Biochemist: The target is the glycine cleavage system H-like protein gcvH2 from Dictyostelium, with this sequence: MNIIKTGIKQSLVSGIYSKVGIRAFCTHYSAELEWVKLSDDNKVATVGLSSFGAQRLGKINYVELPKEHRKCRREEKFGVLESSNATAFGLYAPVSGEVLEVNEKLKKSPSLLNEDPANNWMVKFKVSKPDEFKKLMDSNKYKKFVQWYR

The starting design is a 64-residue minibinder: QEKKFSQEELHTIRIRLAEIHQNYPDNEEVRKFFQFVMKSKKPGKRFEDILEMIDEFKEKLKKQ

Here is the predicted structure of the unmutated complex.
């Protein structure tokens, strides 16, 4: 089964240019300032760091990501980011699932999370409990949520 | 006298505050409370003290 399809690329472009929630590939967000994108068949969740999260952490100089096939429950720690201030930031699974893939580029170039967080995903999960996606914030709720950090 | 909370303690605080935010996303008193807790520069506050503050605030909201 090929789970990476050309249609995903088109959906992402449509989401970028359309108004929120209509033609969008609906990005959701965790309280840990992660963005989460769910595949069209609800089987794969791609997780990255939001731009606001990257700004709050400052320069990221180390990332620890899980091994493939690790099973994680929602809110279980799956990794760590470290910033130049030696600040450690835990990464917590936004949905329950099994690690399908990690972005190996981040091991050599962790600062990609600062430079282009939207396009430098960290981990992909095979989703085991798709109803958990309802617990995430949509983009409107997330915009309000991050304003409270000011 | 800032205290460093562990990653797990910080995660717990963020989840508890996000729950309050999601229930009261437009409430200014709740926003001020959120900002107060997140700025945690209160001398001598332990993690348990922060949780107690959050619980007391949640009880206050229920009475409204």
């Amino acid at each position: 089964m090929n789970i990476i399809k050309t249609g995903i690329k088109q959906s992402l472009v449509s989401g970028i240019y359309s108004k929120v929630g209509i033609r969008a590939f609906c990005t959701h967000y965790s309280a840990e300032l992660e963005w989460v994108k769910l595949s069209d068949d609800n089987k794969v969740a791609t997780v990255g760091l939001s731009s606001f999260g990257a700004q709050r952490l400052g320069k990221i100089n180390y990332v620890e990501l899980p091994k493939e096939h690790r099973k994680c429950r929602r809110e279980e720690k799956f990794g760590v980011l470290e910033s130049s201030n030696a600040t450690a930031f835990g990464l917590y699974a936004p949905v329950s699932g099994e690690v399908l893939e990690v972005n190996e580029k981040l091991k050599k170039s962790p600062s990609l999370l600062n430079e282009d967080p939207a396009n430098n995903w960290m981990v992909k999960f095979k989703v085991s409990k798709p109803d958990e996606f309802k617990k995430l914030m949509d983009s409107n709720k997330y915009k309000k949520f991050v304003q409270w950090y000011r | 006298q800032e205290k460093k909370f562990s990653q797990e303690e910080l995660h717990t605080i963020r989840i508890r505050l996000a729950e309050i935010h999601q229930n009261y996303p437009d409430n200014e008193e709740v926003r001020k409370f959120f900002q107060f807790v997140m700025k945690s520069k209160k001398p001598g506050k332990r993690f348990e003290d922060i949780l107690e503050m959050i619980d007391e605030f949640k009880e206050k909201l229920k009475k409204q």

Where do they meet?

Structural biologist: The binder's first helix runs past the target's acidic loop residues E32 and E75 and strand residues F89, G90 and Y92. Its far end, the next loop and the second helix meet a helical stretch of the target bearing K144, F145, W148 and Y149. All structures and binding outcomes here are computational predictions, not experimental measurements.

Biochemist: What does R14E, in the binder's first helix, do?

Structural biologist: It is expected to make a much weaker binder. R14 lies against the target's E32 and forms a salt bridge with it. With glutamate there, the model cannot place the binder reliably, plausibly because an attraction becomes a repulsion.

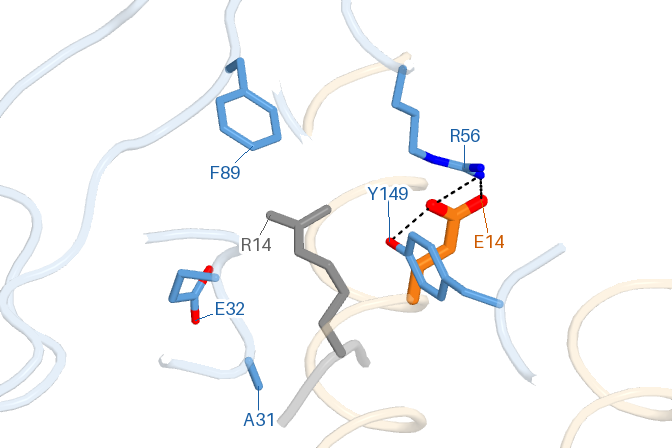
R14E near the target's E32 and Y149, with the old side chain gray, the new one orange and target residues blue. Each close-up shows one of several predicted models, with close polar atoms joined by dashes; some don't hold up in repeat predictions, and the text doesn't count them.

Biochemist: And a neutral residue there, R14N?

Structural biologist: The modelled interaction again gets far weaker, with no dependable placement. Asparagine carries no negative charge, so repulsion cannot be the whole story. The position seems to need positive charge, reach, or both.

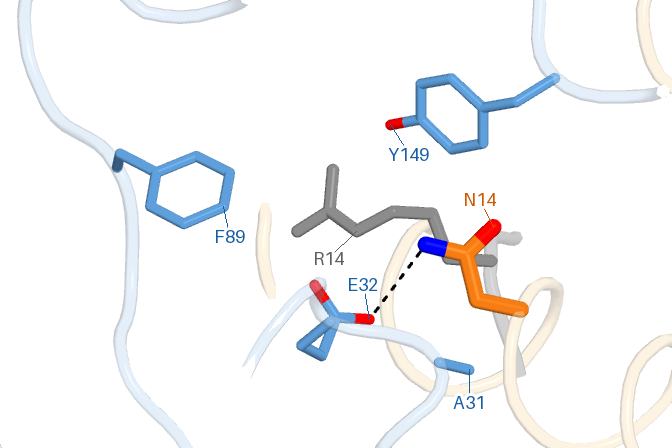
R14N with the target's A31, E32, F89 and Y149.

Biochemist: What about E8D/H11D/A18Y/Q22D?

Structural biologist: That design is predicted to bind far more weakly, and its docking is uncertain. In the incumbent, still the starting design, H11 hydrogen-bonds to the target's E32 and touches E75 and Y92. E8 grazes Y92, A18 meets F145 and Q22 meets M137. Aspartate near acidic residues and a bulky tyrosine replacing alanine are both suspects, but neither is isolated.

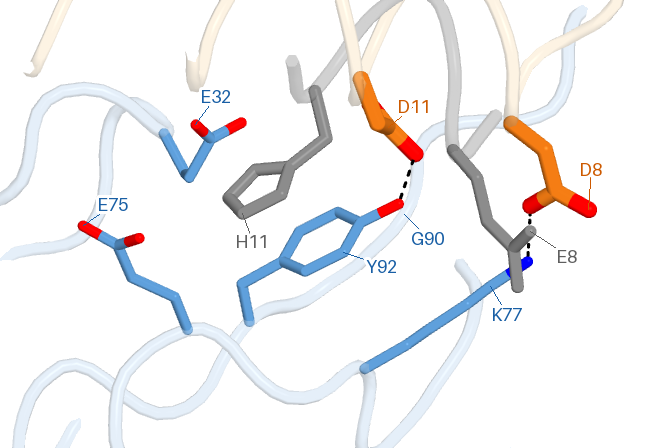
H11D and E8D with the target's E32, E75 and Y92.

Biochemist: How does Q7T/H11R/R14H/R31L fare?

Structural biologist: It is expected to be a much weaker binder, and no trustworthy complex emerges. The swaps alter Q7, which hydrogen-bonds to the target's G90 backbone, R31, which rests on W148, and both partners of E32. Arginine at 11 evidently doesn't rescue this combination, though the blame can't be apportioned.

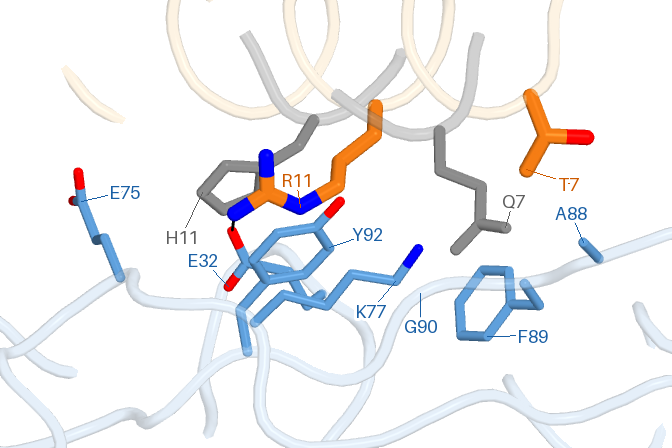
H11R and Q7T with the target's E32, E75, G90 and Y92.

Biochemist: What happens with P25F, in the binder's loop?

Structural biologist: The modelled interaction stays about the same. Proline only brushes the target's W148, whereas phenylalanine lies against K141 and K144. Meanwhile the binder's R14 gains contact with Y149 and loses its packing against E32. The changes may offset each other, and the incumbent stays.

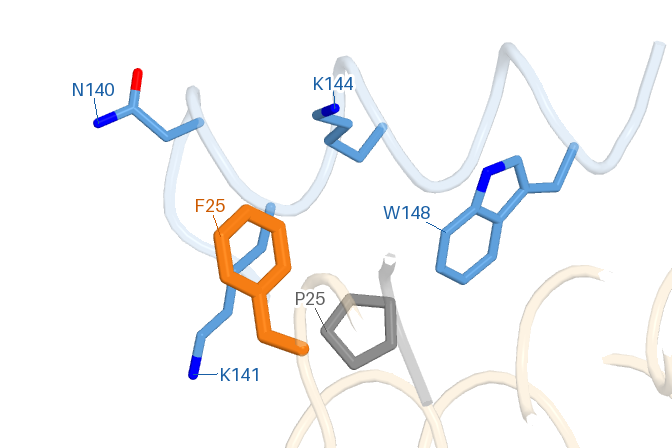
P25F with the target's K141, K144 and W148.

Biochemist: And P25W/V30Y/F34Y/Q35F?

Structural biologist: Binding is predicted to be far weaker, with no settled arrangement. In the incumbent, V30 touches the target's W148, F34 nestles against F145, W148 and Y149, and Q35 hydrogen-bonds to the W148 backbone. Phenylalanine cannot make that side-chain bond, and so many large rings may crowd the patch.

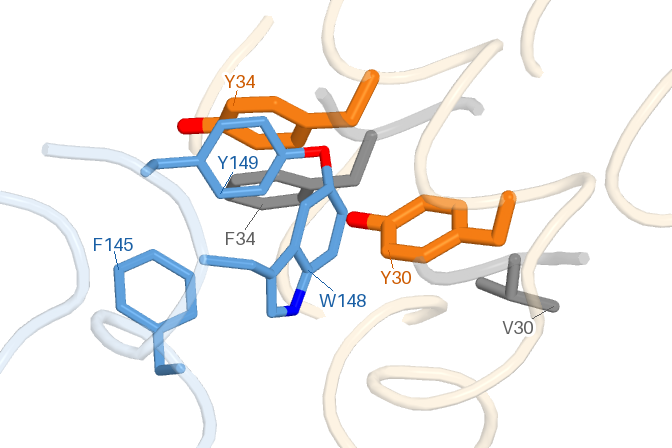
F34Y and V30Y with the target's F145, W148 and Y149.

Biochemist: How about I15L/D26R/R31V/F34I?

Structural biologist: The modelled interaction gets much weaker, and the binder's position becomes unreliable. D26 normally forms a salt bridge with the target's K144, so arginine could bring like charges together. The design also removes the F34 ring and reshapes the residues touching E75 and W148. Any of these could contribute.

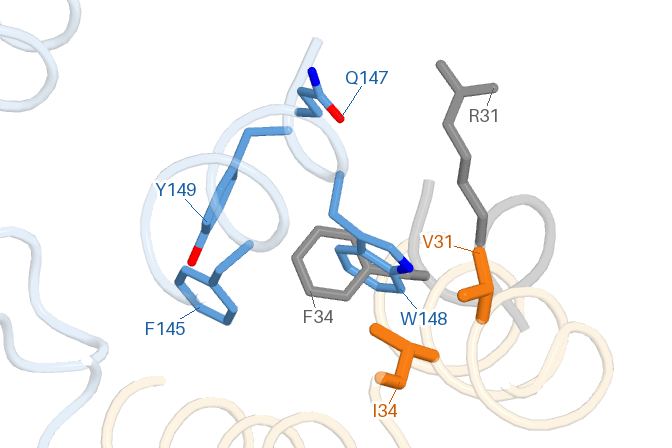
F34I and R31V with the target's F145, W148 and Y149.

Biochemist: What comes of P25V/F34Y/Q35Y/M38V?

Structural biologist: A far weaker binder is expected, without a credible docking. Q35's hydrogen-bonding amide goes, F34 gains a hydroxyl among the target's aromatic rings, and the residue touching Y149 is shortened. F34Y is in an earlier losing design too, but each time with other swaps, so its own effect is unknown.

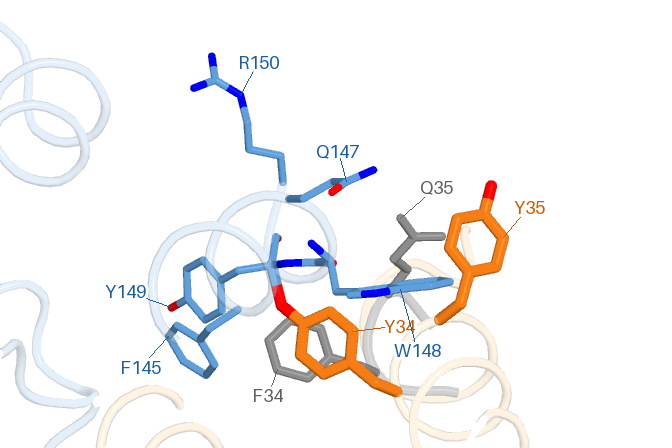
F34Y and Q35Y with the target's F145, W148, Y149 and R150.

Biochemist: What does R31K do in the second helix?

Structural biologist: It is predicted to bind more tightly, and becomes the incumbent. Arginine and lysine both rest against the target's W148, and each offers a long chain and a positive charge, which suit an indole ring. The contacts don't explain lysine's advantage.

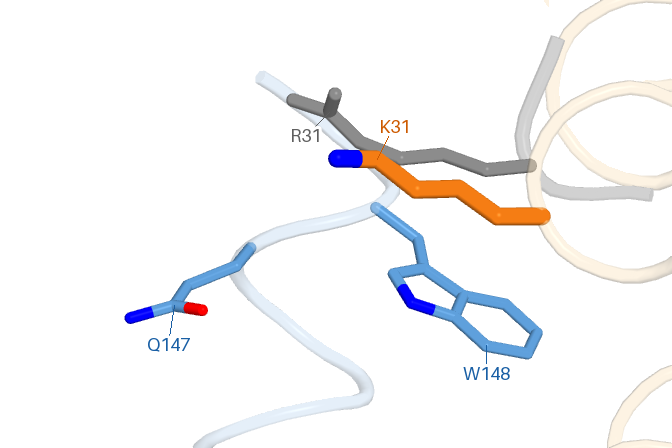
R31K with the target's Q147 and W148.

Biochemist: And Q22M on that background?

Structural biologist: The modelled interaction gets stronger, so this swap is carried forward too. In the incumbent, glutamine touches the target's M137 and hydrogen-bonds to the K135 backbone. Methionine gives up that bond but lies against L136, M137 and K141, keeping a hydrogen bond from its own backbone to K141. A flexible nonpolar chain probably suits this greasy spot better.

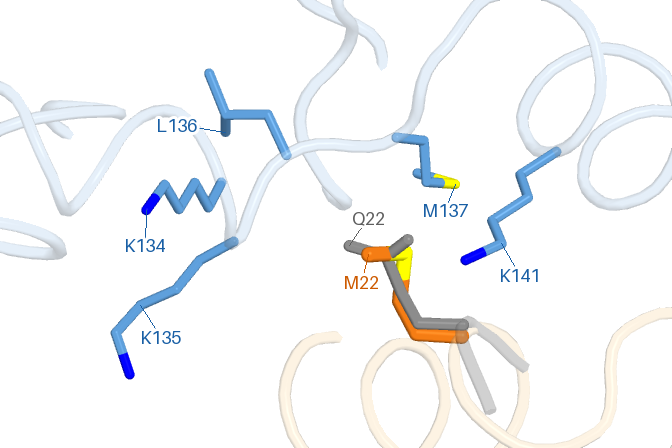
Q22M with the target's K135, L136, M137 and K141.

Biochemist: What about M38E?

Structural biologist: That is expected to be a much weaker binder. Methionine only skims the target's Y149 in the incumbent, and glutamate makes no lasting contact. Yet elsewhere the binder's A18 loses the target's A31, M22 loses its bond to K141, and Q35 loses its bond to W148. I infer that a charge here unsettles how the binder sits.

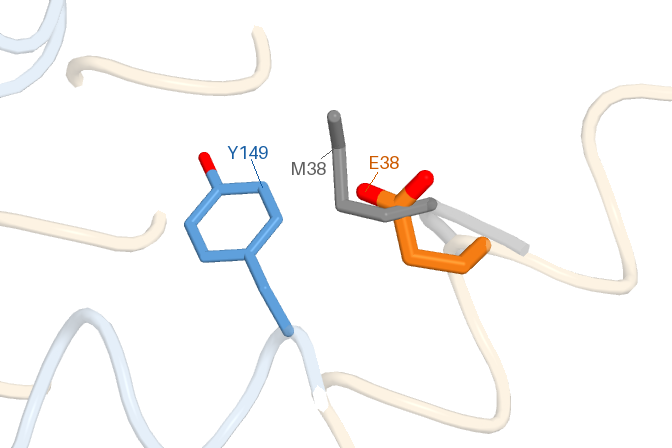
M38E with the target's Y149.

Biochemist: How does D26Q/F34W/Q35L/K39S come out?

Structural biologist: It is predicted to bind far more weakly, and the model finds no convincing fit. Glutamine cannot keep D26's salt bridge to the target's K144, nor leucine Q35's bond to W148. Tryptophan enlarges the ring at 34, while K39 has only a glancing contact with R150 to lose. The effects can't be separated.

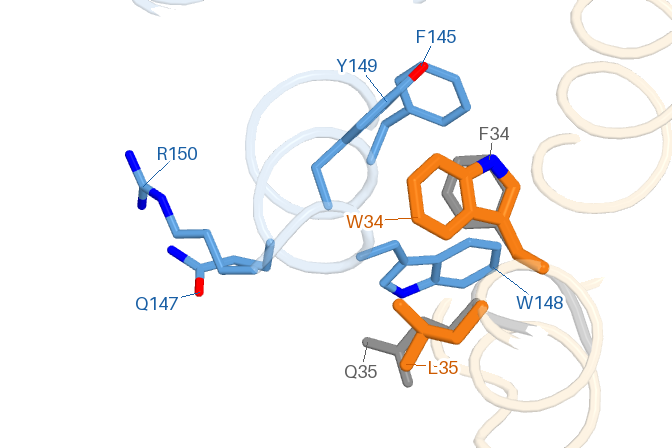
F34W and Q35L, laid onto the earlier design's pose, with the target's F145, W148 and Y149.

Biochemist: Back in the first helix, what does Q7E do?

Structural biologist: The modelled interaction gets weaker, so the incumbent stays. Glutamine touches the target's A88 and hydrogen-bonds to the G90 backbone and, through its own backbone, to Y92. Glutamate loses A88 but still bonds to G90 and Y92, leans on Y92 and adds a salt bridge to K77. The binder's H21 also gains K141. These contacts look favorable and don't account for the decline.

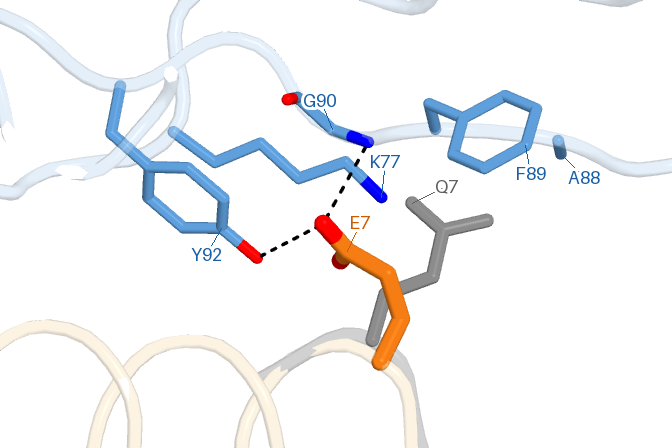
Q7E with the target's K77, A88, G90 and Y92.

Biochemist: And Q35W?

Structural biologist: A far weaker binder is expected. The hydrogen bond to the target's W148 backbone disappears, and tryptophan finds no stable partner. The binder's H21 gains K141, but A18 loses A31, M22 loses its bond to K141, and D26 loses its packing against K144. This swap stands alone, suggesting that glutamine helps hold the binder in register.

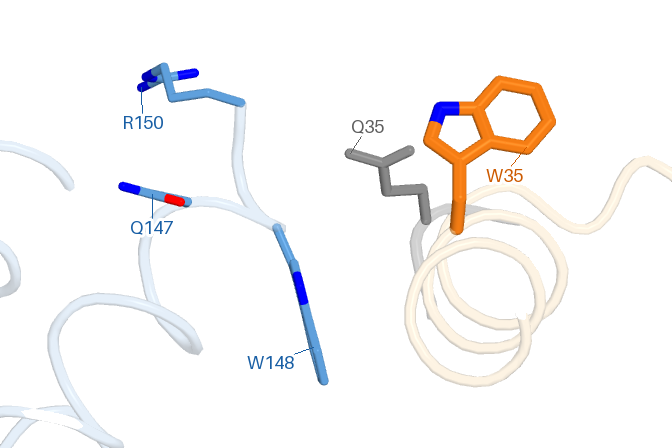
Q35W with the target's Q147, W148 and R150.

Biochemist: What of H11Y/I15K/Q35I/K39E?

Structural biologist: Binding is predicted to be much weaker, with the placement in doubt. The incumbent's H11 hydrogen-bonds to the target's E32 and E75, and I15 touches E75. Both are replaced, Q35's amide goes again, and the charge near R150 is reversed. Lysine might seem suited to E75, but this combination can't tell us.

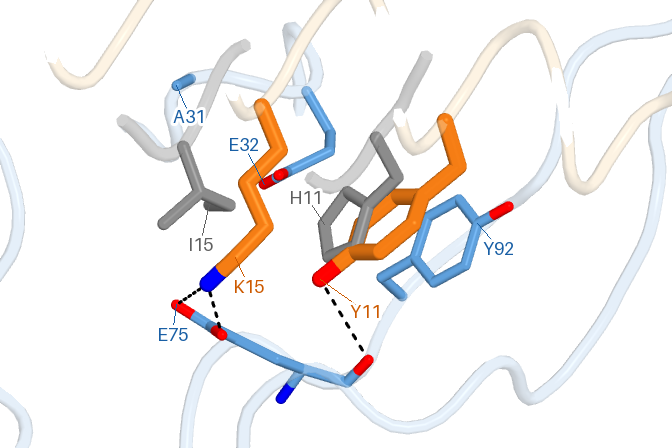
H11Y and I15K with the target's E32, E75 and Y92.

Biochemist: How does Q7E/R14K/H21F/V30L do?

Structural biologist: It is predicted to bind more tightly, and takes over as incumbent. K14 keeps the salt bridge to the target's E32, consistent with a need for a long, positive side chain. F21 trades histidine's hydrogen bond to the K141 backbone for packing against that residue, and still meets M137, K144, F145 and W148, largely nonpolar surroundings that should suit it. L30 touches W148 as valine does.

E7 again pairs with K77, though it sits near the like charge of E32. The binder's A18 and D26 lose their packing against A31 and K144. Since Q7E alone weakens the modelled interaction, the other swaps may be compensating, but none can claim the credit individually.

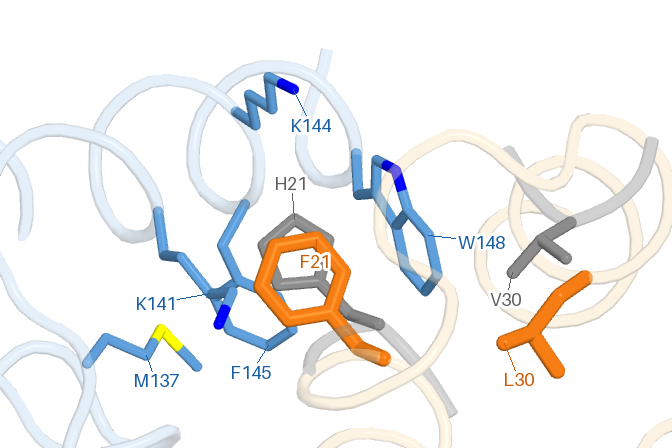
H21F and V30L with the target's M137, K141, K144, F145 and W148.

Biochemist: What about K63S, in the third helix?

Structural biologist: The modelled interaction is essentially unchanged. Neither lysine nor serine makes a lasting contact with the target, so the incumbent stands.

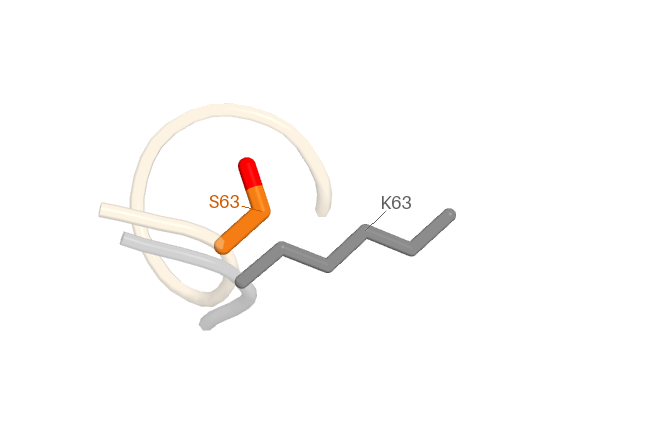
K63S, with no target residue close enough to be drawn.

Biochemist: Which design is best overall?

Structural biologist: The one carrying Q7E/R14K/H21F/Q22M/V30L/R31K. It is expected to be a far stronger binder than the starting design, and its interface is modelled with confidence. Its sequence is: QEKKFSEEELHTIKIRLAEIFMNYPDNEELKKFFQFVMKSKKPGKRFEDILEMIDEFKEKLKKQ

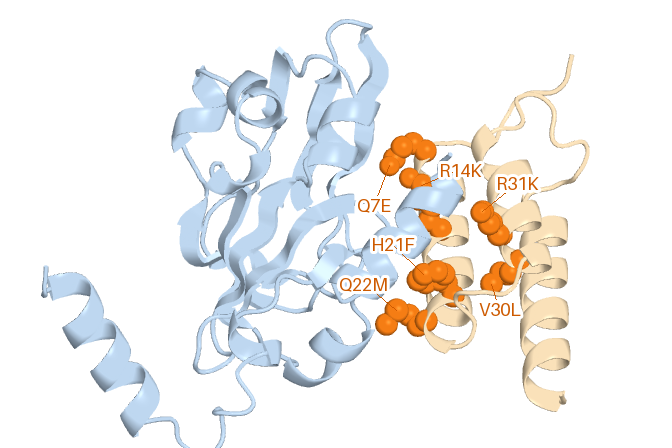
The whole final complex, with the target pale blue, the binder pale orange and the side chains that differ from the start as orange spheres.

Biochemist: So what does this target want from a binder?

Structural biologist: At the acidic loops, the predictions favor arginine or lysine at binder position 14, paired with the target's E32. At the hydrophobic patch, they favor methionine at 22 against L136 and M137, lysine at 31 against W148, and glutamine at 35 bonded to the W148 backbone.

The best design also keeps H11 bonded to E32 and E75, D26 paired with K144, and F34 among the target's aromatic rings, and it adds nonpolar F21 and L30. Those positions only change in groups, so their individual value is less certain.

The predictions argue against glutamate or asparagine at 14, tryptophan at 35, glutamate at 38, and loading the W148 patch with several large rings at once. They also caution against counting on an extra contact: Q7E alone gains a salt bridge and is still expected to bind more weakly.